# Editing a minibinder against an Elusimicrobiota acylphosphatase

The target is acylphosphatase from an Elusimicrobiota bacterium.

Target sequence: MGETLICVRIIVKGRVQGIGYRWFVQEIAQQENICGYVKNNIDGSVEIVAESYQKTNIDRFIQRIKTEHDYAIIKDIEVQPLPPKNYKNFKILF

Starting binder: NKEKKEKRFIKYIKLQKKEIKEFMKIAVKTGDEEAIDLLYIELRDSVEVIKKLKKKSPNNKDVKKLLKELEKQSKKFKKIIKKFKQ

Structure prediction before any mutation:
């Protein structure tokens, strides 16, 4: 059985800092079995690395972080593939 | 419903507040100027957001208490940043 670990970098732009968005993202990641990290960038965006063997989990994760924070205003989301790093949990970085 | 959404939002801000305090200690100790700036900006932004929430929910004691705590923490961080960057 050939499982392929999928890793993406996600950049979330809009009003996404100062509203607990990273903790919201970590909660969704835990529910969708996503490993990786989330951090704030100095330009006001939020950077997420999301890793899973299940592409459908990554797709659901992206949809949920886009729509389920009641106080975020999301203007754009960029997704790029990354080489897998075999993350073991989902961390908030500063 | 509105009350449930506010309670969840307050939970996230409380977790953020606690983690920012811990990471600021580390960032200052290691001289990480970018992290120091990002942590302060996020804390300051949280103060403004909770001020707006207090106006919408003036009788919510949790919002009142959280705002006081955030404002106190923000004042402390502002002093730390000025000392670090002089």
């Amino acid at each position: 059985m050939g499982e392929t670990l999928i890793c993406v970098r996600i950049i979330v732009k809009g009003r996404v800092q100062g509203i607990g968005y990273r903790w919201f993202v970590q909660e969704i990641a835990q529910q969708e079995n996503i490993c990786g990290y989330v951090k704030n960038n100095i330009d006001g965006s939020v950077e997420i690395v999301a890793e899973s063997y299940q592409k459908t989990n990554i797709d659901r994760f992206i949809q949920r972080i886009k729509t389920e924070h009641d106080y975020a205003i999301i203007k754009d989301i960029e997704v790029q593939p990354l080489p897998p790093k075999n993350y073991k949990n989902f961390k908030i970085l500063f | 419903n509105k009350e449930k959404k506010e309670k969840r939002f307050i939970k996230y801000i409380k977790l953020q507040k606690k983690e920012i305090k811990e990471f600021m200690k580390i960032a200052v100790k290691t001289g990480d100027e970018e992290a120091i700036d990002l942590l302060y900006i996020e804390l300051r932004d949280s103060v403004e957001v909770i001020k707006k929430l207090k106006k919408k929910s003036p009788n919510n004691k949790d919002v009142k208490k959280l705002l006081k705590e955030l404002e106190k923490q923000s004042k402390k961080f502002k002093k730390i940043i000025k000392k670090f960057k002089q």

None of these binders has been made or assayed; all structures and effects on binding are predictions.

## Candidate 1

With L15→F and F23→I in the binder's first helix, predicted binding is essentially unchanged. Position 15 still rests against target W23, and position 23 against target F94. Both edits trade one hydrophobic side chain for another, which these aromatic partners seem to tolerate. The starting design remains the template.

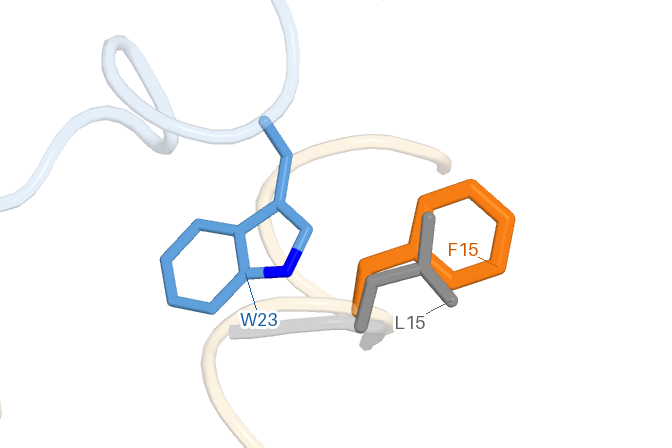
L15→F beside target W23, with the old side chain in gray, the new one in orange and target residues in blue. In every panel, a dashed line is a polar contact in that particular model; only those that persist from model to model count as bonds in the text.

## Candidate 2

Y12→R and F23→W lower predicted affinity. No reliable pose emerges, so only the old contacts can guide us. Binder Y12 lies across target G20, W23 and F24 and hydrogen-bonds to E27. Arginine could pair with that glutamate but lacks the aromatic ring, a plausible cost that cannot be separated from the second edit.

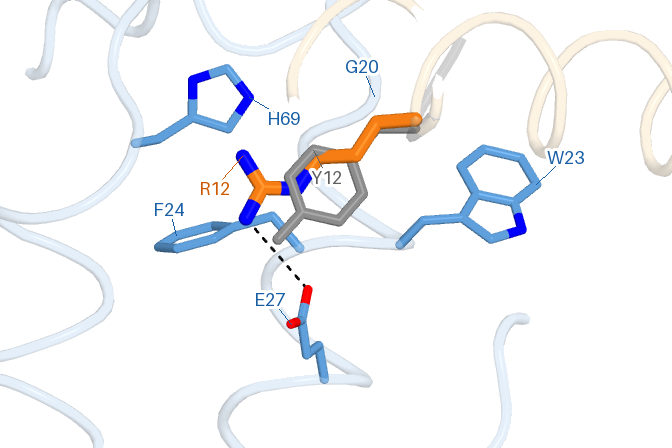
Y12→R with target G20, W23, F24, E27 and H69.

## Candidate 3

The modelled interface deteriorates with F9→A, Q16→D and F23→W, and the binder's placement becomes uncertain. In the template, F9 covers target I19, H69 and Y71, while Q16 hydrogen-bonds to the backbone of target G20. Alanine gives up most of that cover, and aspartate is shorter than glutamine and cannot donate a hydrogen bond. Any of the edits could contribute.

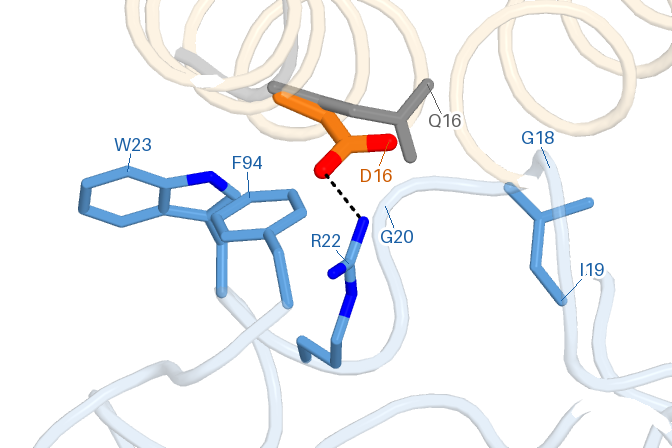
Q16→D with target G18, I19, G20, R22, W23 and F94.

## Candidate 4

For I13→S, F23→Y and L38→H, predicted binding is reduced, again without a dependable pose. These positions originally meet target I19, F94 and I42, respectively. Each edit brings a polar group to a nonpolar contact, which may explain the loss.

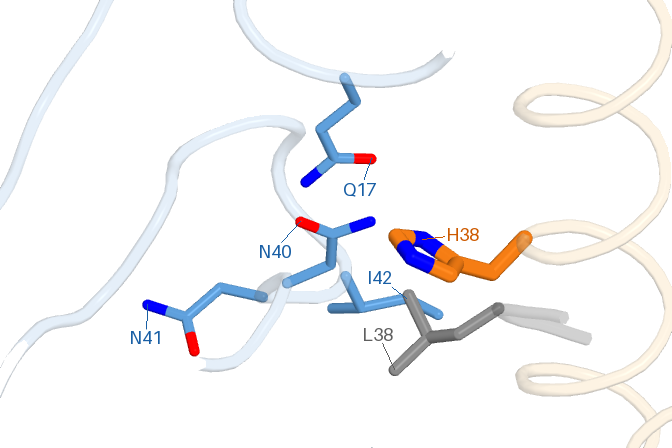
L38→H with target Q17, N40, N41 and I42.

## Candidate 5

K4→E, F9→L and E42→D leave predicted affinity about where it was. Binder position 4 has no lasting target contact either way. L9 keeps target I19 and Y71 but loses H69. On the second helix, D42 preserves the salt bridge to target R22 and the hydrogen bond to N40, so a shorter acid appears adequate. The template stays as it is.

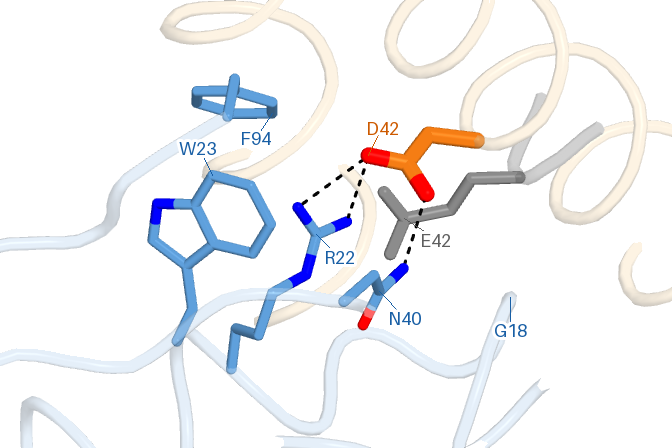
E42→D with target G18, R22, W23, N40 and F94.

## Candidate 6

D45→L and V49→F, both in the second helix, raise predicted affinity sharply. Where D45 only grazed target Q17 and G18, leucine settles against Q17. V49 met only target I19, whereas phenylalanine also reaches R15 and Y71. Binder S46 now nestles against target G18, and binder K52 no longer sits near the like charge of target R15.

The larger nonpolar side chains probably fill out a loosely covered patch, though their shares of the gain are unknown. This candidate becomes the template.

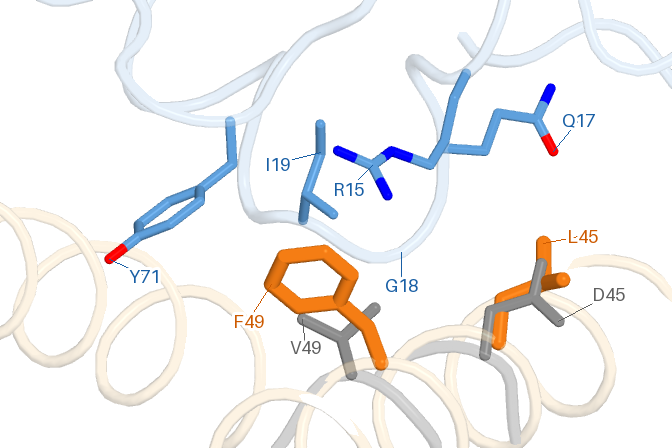
V49→F and D45→L with target R15, Q17, G18, I19 and Y71.

## Candidate 7

Predicted affinity falls steeply with L45→F and S46→D, and the model finds no convincing pose. In the template, L45 leans on target Q17 and S46 hydrogen-bonds to the backbone of target G18. A serine so close to the main chain probably leaves little room for a carboxylate, and the ring at 45 may add crowding.

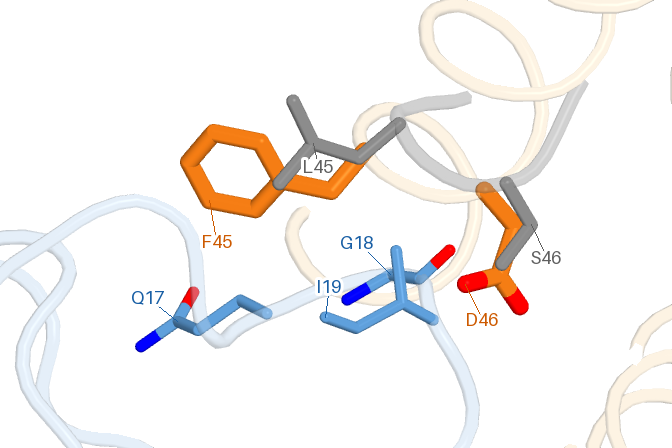
L45→F and S46→D with target Q17, G18 and I19.

## Candidate 8

R8→Y and E19→F greatly reduce predicted binding. The pose is unresolved, but both edits remove polar partners: binder R8 forms a salt bridge with target D70, and binder E19 hydrogen-bonds to target W23. Tyrosine cannot supply the charge, nor phenylalanine the hydrogen bond.

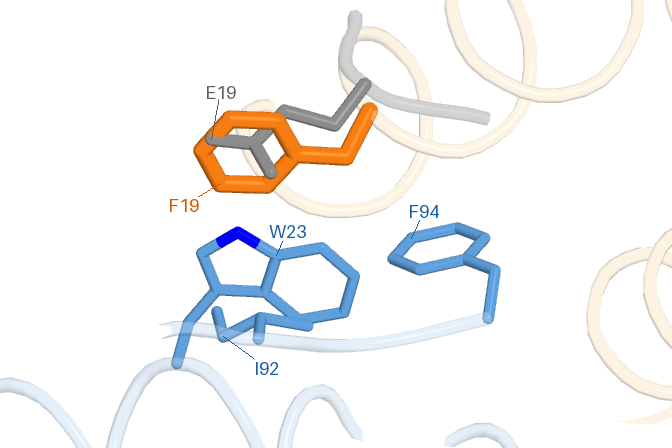
E19→F with target W23, I92 and F94, the variant superimposed on the template's pose.

## Candidate 9

With Y12→I and L38→H, the modelled interface deteriorates badly. I12 retains target G20 and F24 but loses W23 and the hydrogen bond to E27, and the salt bridge from binder K11 to E27 goes too. H38 leaves target I42 and merely brushes F94. Isoleucine seems a poor substitute for tyrosine's ring and hydroxyl, although the loss at 38 may matter as well.

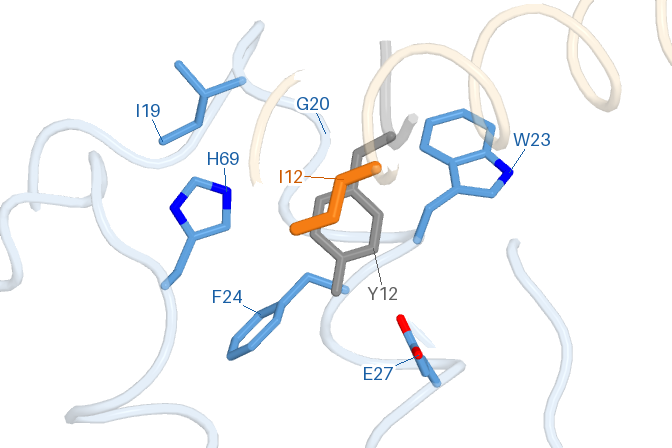
Y12→I with target I19, G20, W23, F24, E27 and H69.

## Candidate 10

Predicted affinity is much lower for K5→Y and F49→Y. Binder position 5 moves from target D70 to hydrogen-bond with W23, which suggests a differently seated binder. Y49 only skims target I19 and G20, losing phenylalanine's hold on R15 and Y71, and binder L53 also leaves Y71. The added hydroxyl may be unwelcome, but the edit at 5 could equally drive the rearrangement.

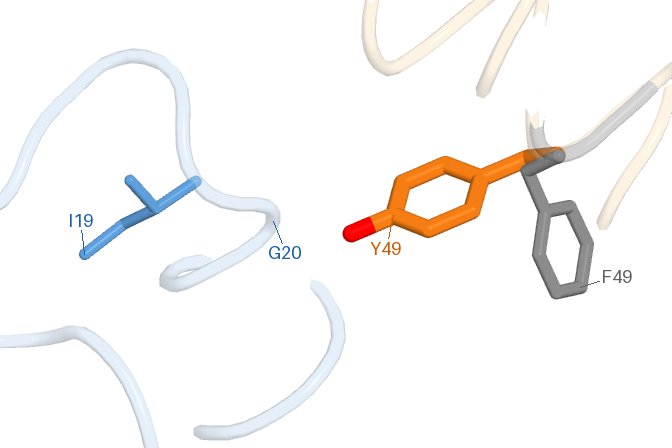
F49→Y with target I19 and G20, the old binder superimposed on the new pose.

## Candidate 11

L15→E and Q16→N cause a large fall in predicted affinity. The binder shifts: E15 meets target F94 instead of W23, and N16 hydrogen-bonds to target R22 instead of the G20 backbone. Binder K11 and Y12 lose their polar links to target E27. A charge replacing the hydrophobic contact, an amide with too little reach, or both may unseat the first helix.

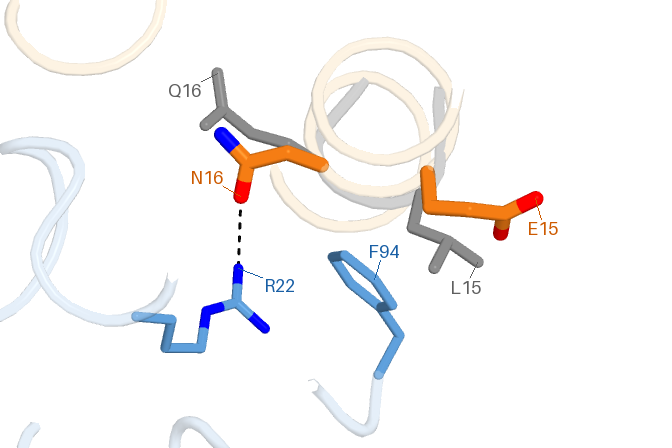
Q16→N and L15→E with target R22 and F94, the old binder superimposed on the new pose.

## Candidate 12

K2→Q, F9→V and I41→R improve predicted binding. Positions 2 and 41 previously made no persistent target contact. Now Q2 hydrogen-bonds to target Y71, and R41 to target Q17 and the backbone of I42. V9 gives up target I19 but keeps Y71. The new hydrogen bonds at the edges of the interface plausibly account for the gain, and all three edits enter the template.

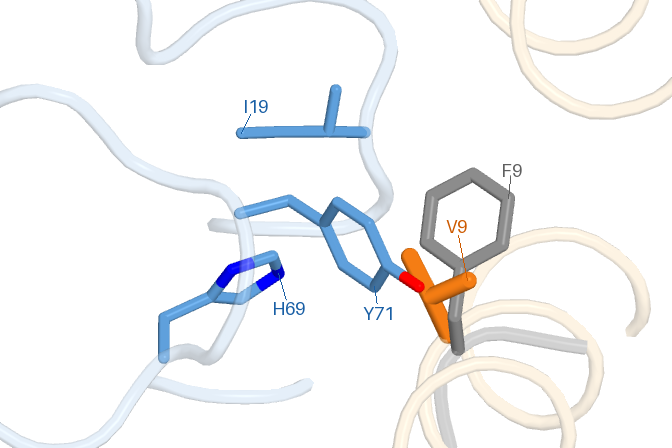
F9→V with target I19, H69 and Y71.

## Candidate 13

Predicted binding is strongly reduced by Y12→H and L38→A. Histidine keeps tyrosine's partners, target G20, W23 and F24, and even the hydrogen bond to E27. A38, however, no longer reaches target I42. That lost contact is the visible difference, but the smaller, more polar ring at 12 may also cover its patch less well.

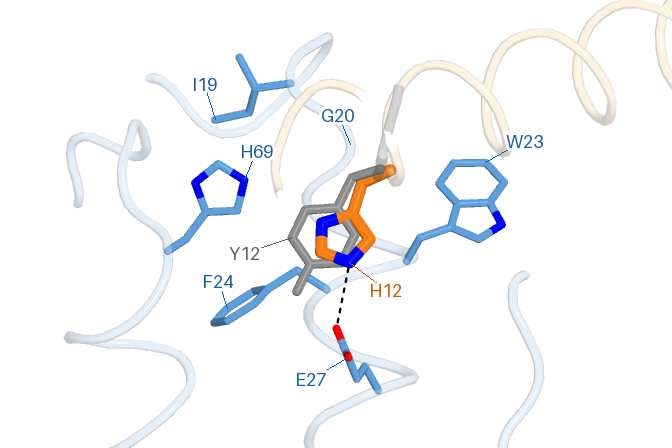
Y12→H with target I19, G20, W23, F24, E27 and H69.

## Candidate 14

V9→K and Q16→I make the modelled interface deteriorate markedly. K9 hardly reaches target Y71, and I16 rests on target I19, unable to hydrogen-bond to the G20 backbone. The pose shifts, carrying binder Y12 from target G20 toward H69 and D70. Every replacement of Q16 has now accompanied a shifted or uncertain pose, suggesting that it helps position the helix.

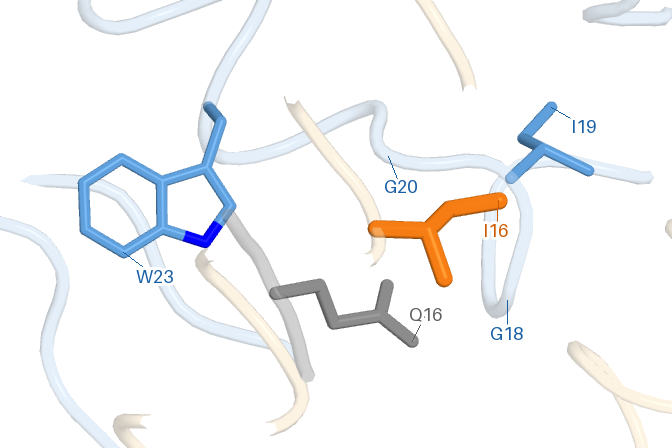
Q16→I with target G18, I19, G20 and W23.

## Candidate 15

With E6→D, E19→D and E42→K, predicted affinity is far lower, and no trustworthy pose is found. The first two edits shorten acids near target Y71 and W23. The third reverses a charge: binder E42 pairs with target R22 and hydrogen-bonds to N40 and the G18 backbone. Lysine facing arginine is the likeliest problem.

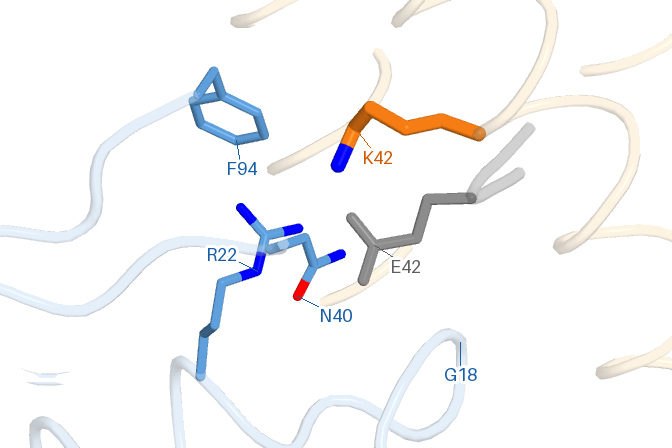
E42→K with target G18, R22, N40 and F94, the variant superimposed on the template's pose.

## Candidate 16

R8→E and E42→F bring a steep fall in predicted affinity. The binder's position is unclear, but neither original salt bridge can survive: E8 would confront the like charge of target D70, and F42 offers target R22 no countercharge. Of the replacements at 42, only aspartate has been tolerated, which points to a need for an acid.

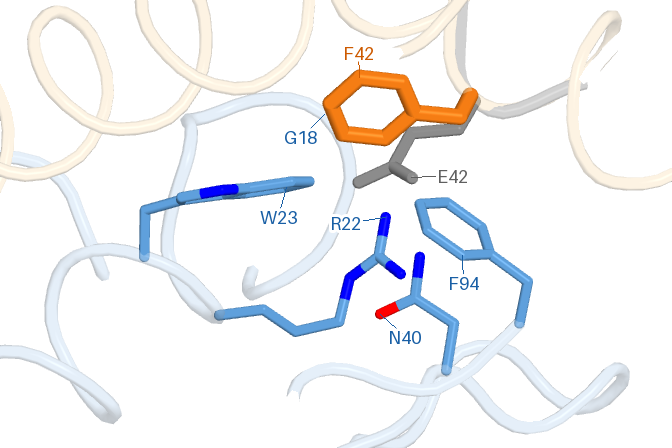
E42→F with target G18, R22, W23, N40 and F94, the variant superimposed on the template's pose.

## Candidate 17

Predicted binding is much reduced with K5→Q, F23→L and F49→Y. The contacts do not explain it: Q5 still meets target D70 and Y71, L23 meets F94, and Y49 meets I19 and Y71. Candidate 10 also combined tyrosine at 49 with the loss of K5, so both are suspect, without either being isolated.

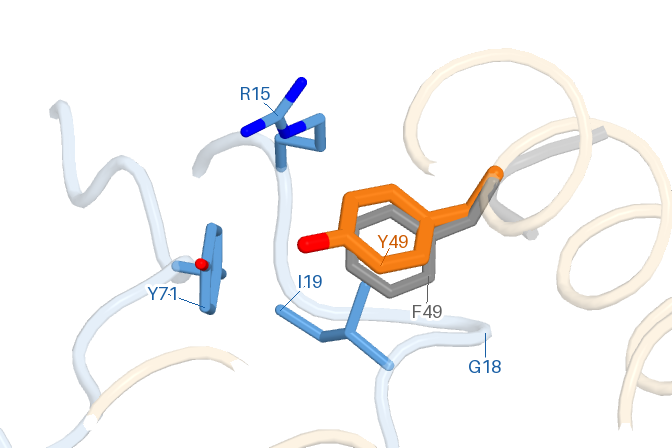
F49→Y with target R15, G18, I19 and Y71.

## Candidate 18

E19→D and F23→W raise predicted affinity. D19 stays against target W23 and adds a hydrogen bond to it. The binder's new tryptophan reaches beyond target F94 to I92 and the target's own W23, and binder A35 now meets F94 too. The broad indole probably covers this hydrophobic cluster more fully. Each edit appeared earlier in poorer candidates, where its companions or the older template may have masked a benefit. Both are carried forward.

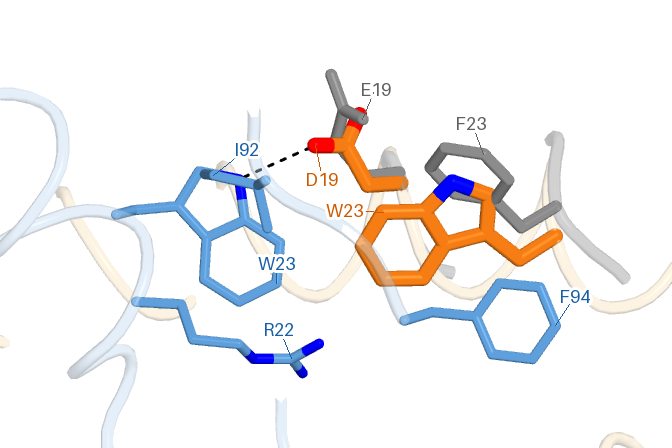
F23→W and E19→D with target R22, W23, I92 and F94.

## Candidate 19

For E6→D and L38→I, predicted affinity is lower. D6 gains a hydrogen bond to target Y71, which glutamate only grazed, but I38 leaves target I42 and scarcely reaches F94. Binder R41 and E42 also lose their hydrogen bonds to the backbones of target I42 and G18. Leucine's particular shape may help seat this stretch of helix, since even its isomer misses the contact.

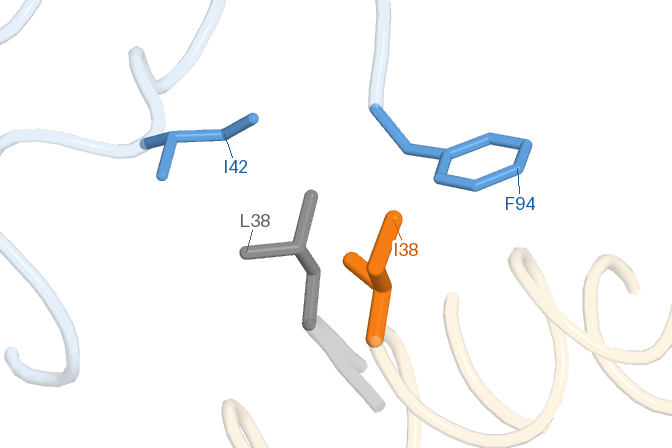
L38→I with target I42 and F94.

## The resulting binder

Candidate 18 is the best design overall, with a confidently modelled interface and much higher predicted affinity than the start. It carries K2→Q, F9→V, E19→D, F23→W, I41→R, D45→L and V49→F.

Final binder: NQEKKEKRVIKYIKLQKKDIKEWMKIAVKTGDEEAIDLLYRELRLSVEFIKKLKKKSPNNKDVKKLLKELEKQSKKFKKIIKKFKQ

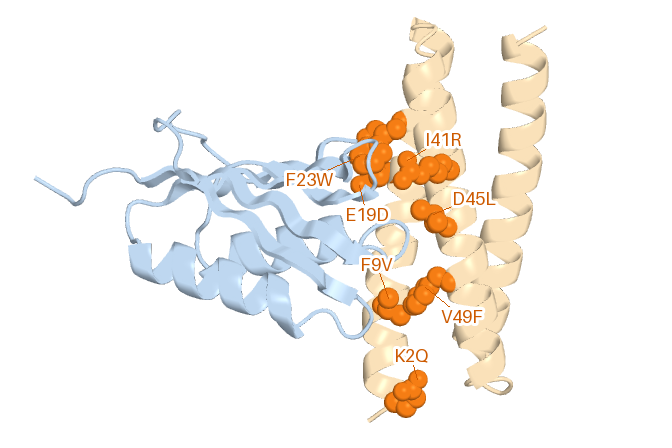
The final complex, with the target in pale blue, the binder in pale orange and side chains that differ from the start as orange spheres.

## What the predictions favor

Because edits always came in groups, these preferences are inferences. On the first helix, the predictions favor tyrosine at 12, spanning target G20, W23 and F24 and bonding to E27, and glutamine at 16 for the target's G20 backbone. Hydrophobic residues suit 13 and 15, against target I19 and W23. Aspartate at 19 with tryptophan at 23 serves the target's W23, I92 and F94 cluster. Position 9 accepts nonpolar residues of several sizes beside target Y71.

On the second helix, they favor leucine at 38 against target I42, an acid at 42 for R22 and N40, leucine at 45 against Q17, a small serine at 46 beside G18, and phenylalanine at 49 over I19 and Y71. Around the rim, binder K5 and R8 complement target D70 and binder K11 complements E27, while binder Q2 and R41 add hydrogen bonds.

The predictions disfavor breaking or reversing the salt bridges, putting charged or polar groups into the hydrophobic contacts, and crowding target G18. Even conservative replacements of binder Y12, Q16, L38 and F49 deserve caution, as every candidate containing one has lower predicted affinity than its template.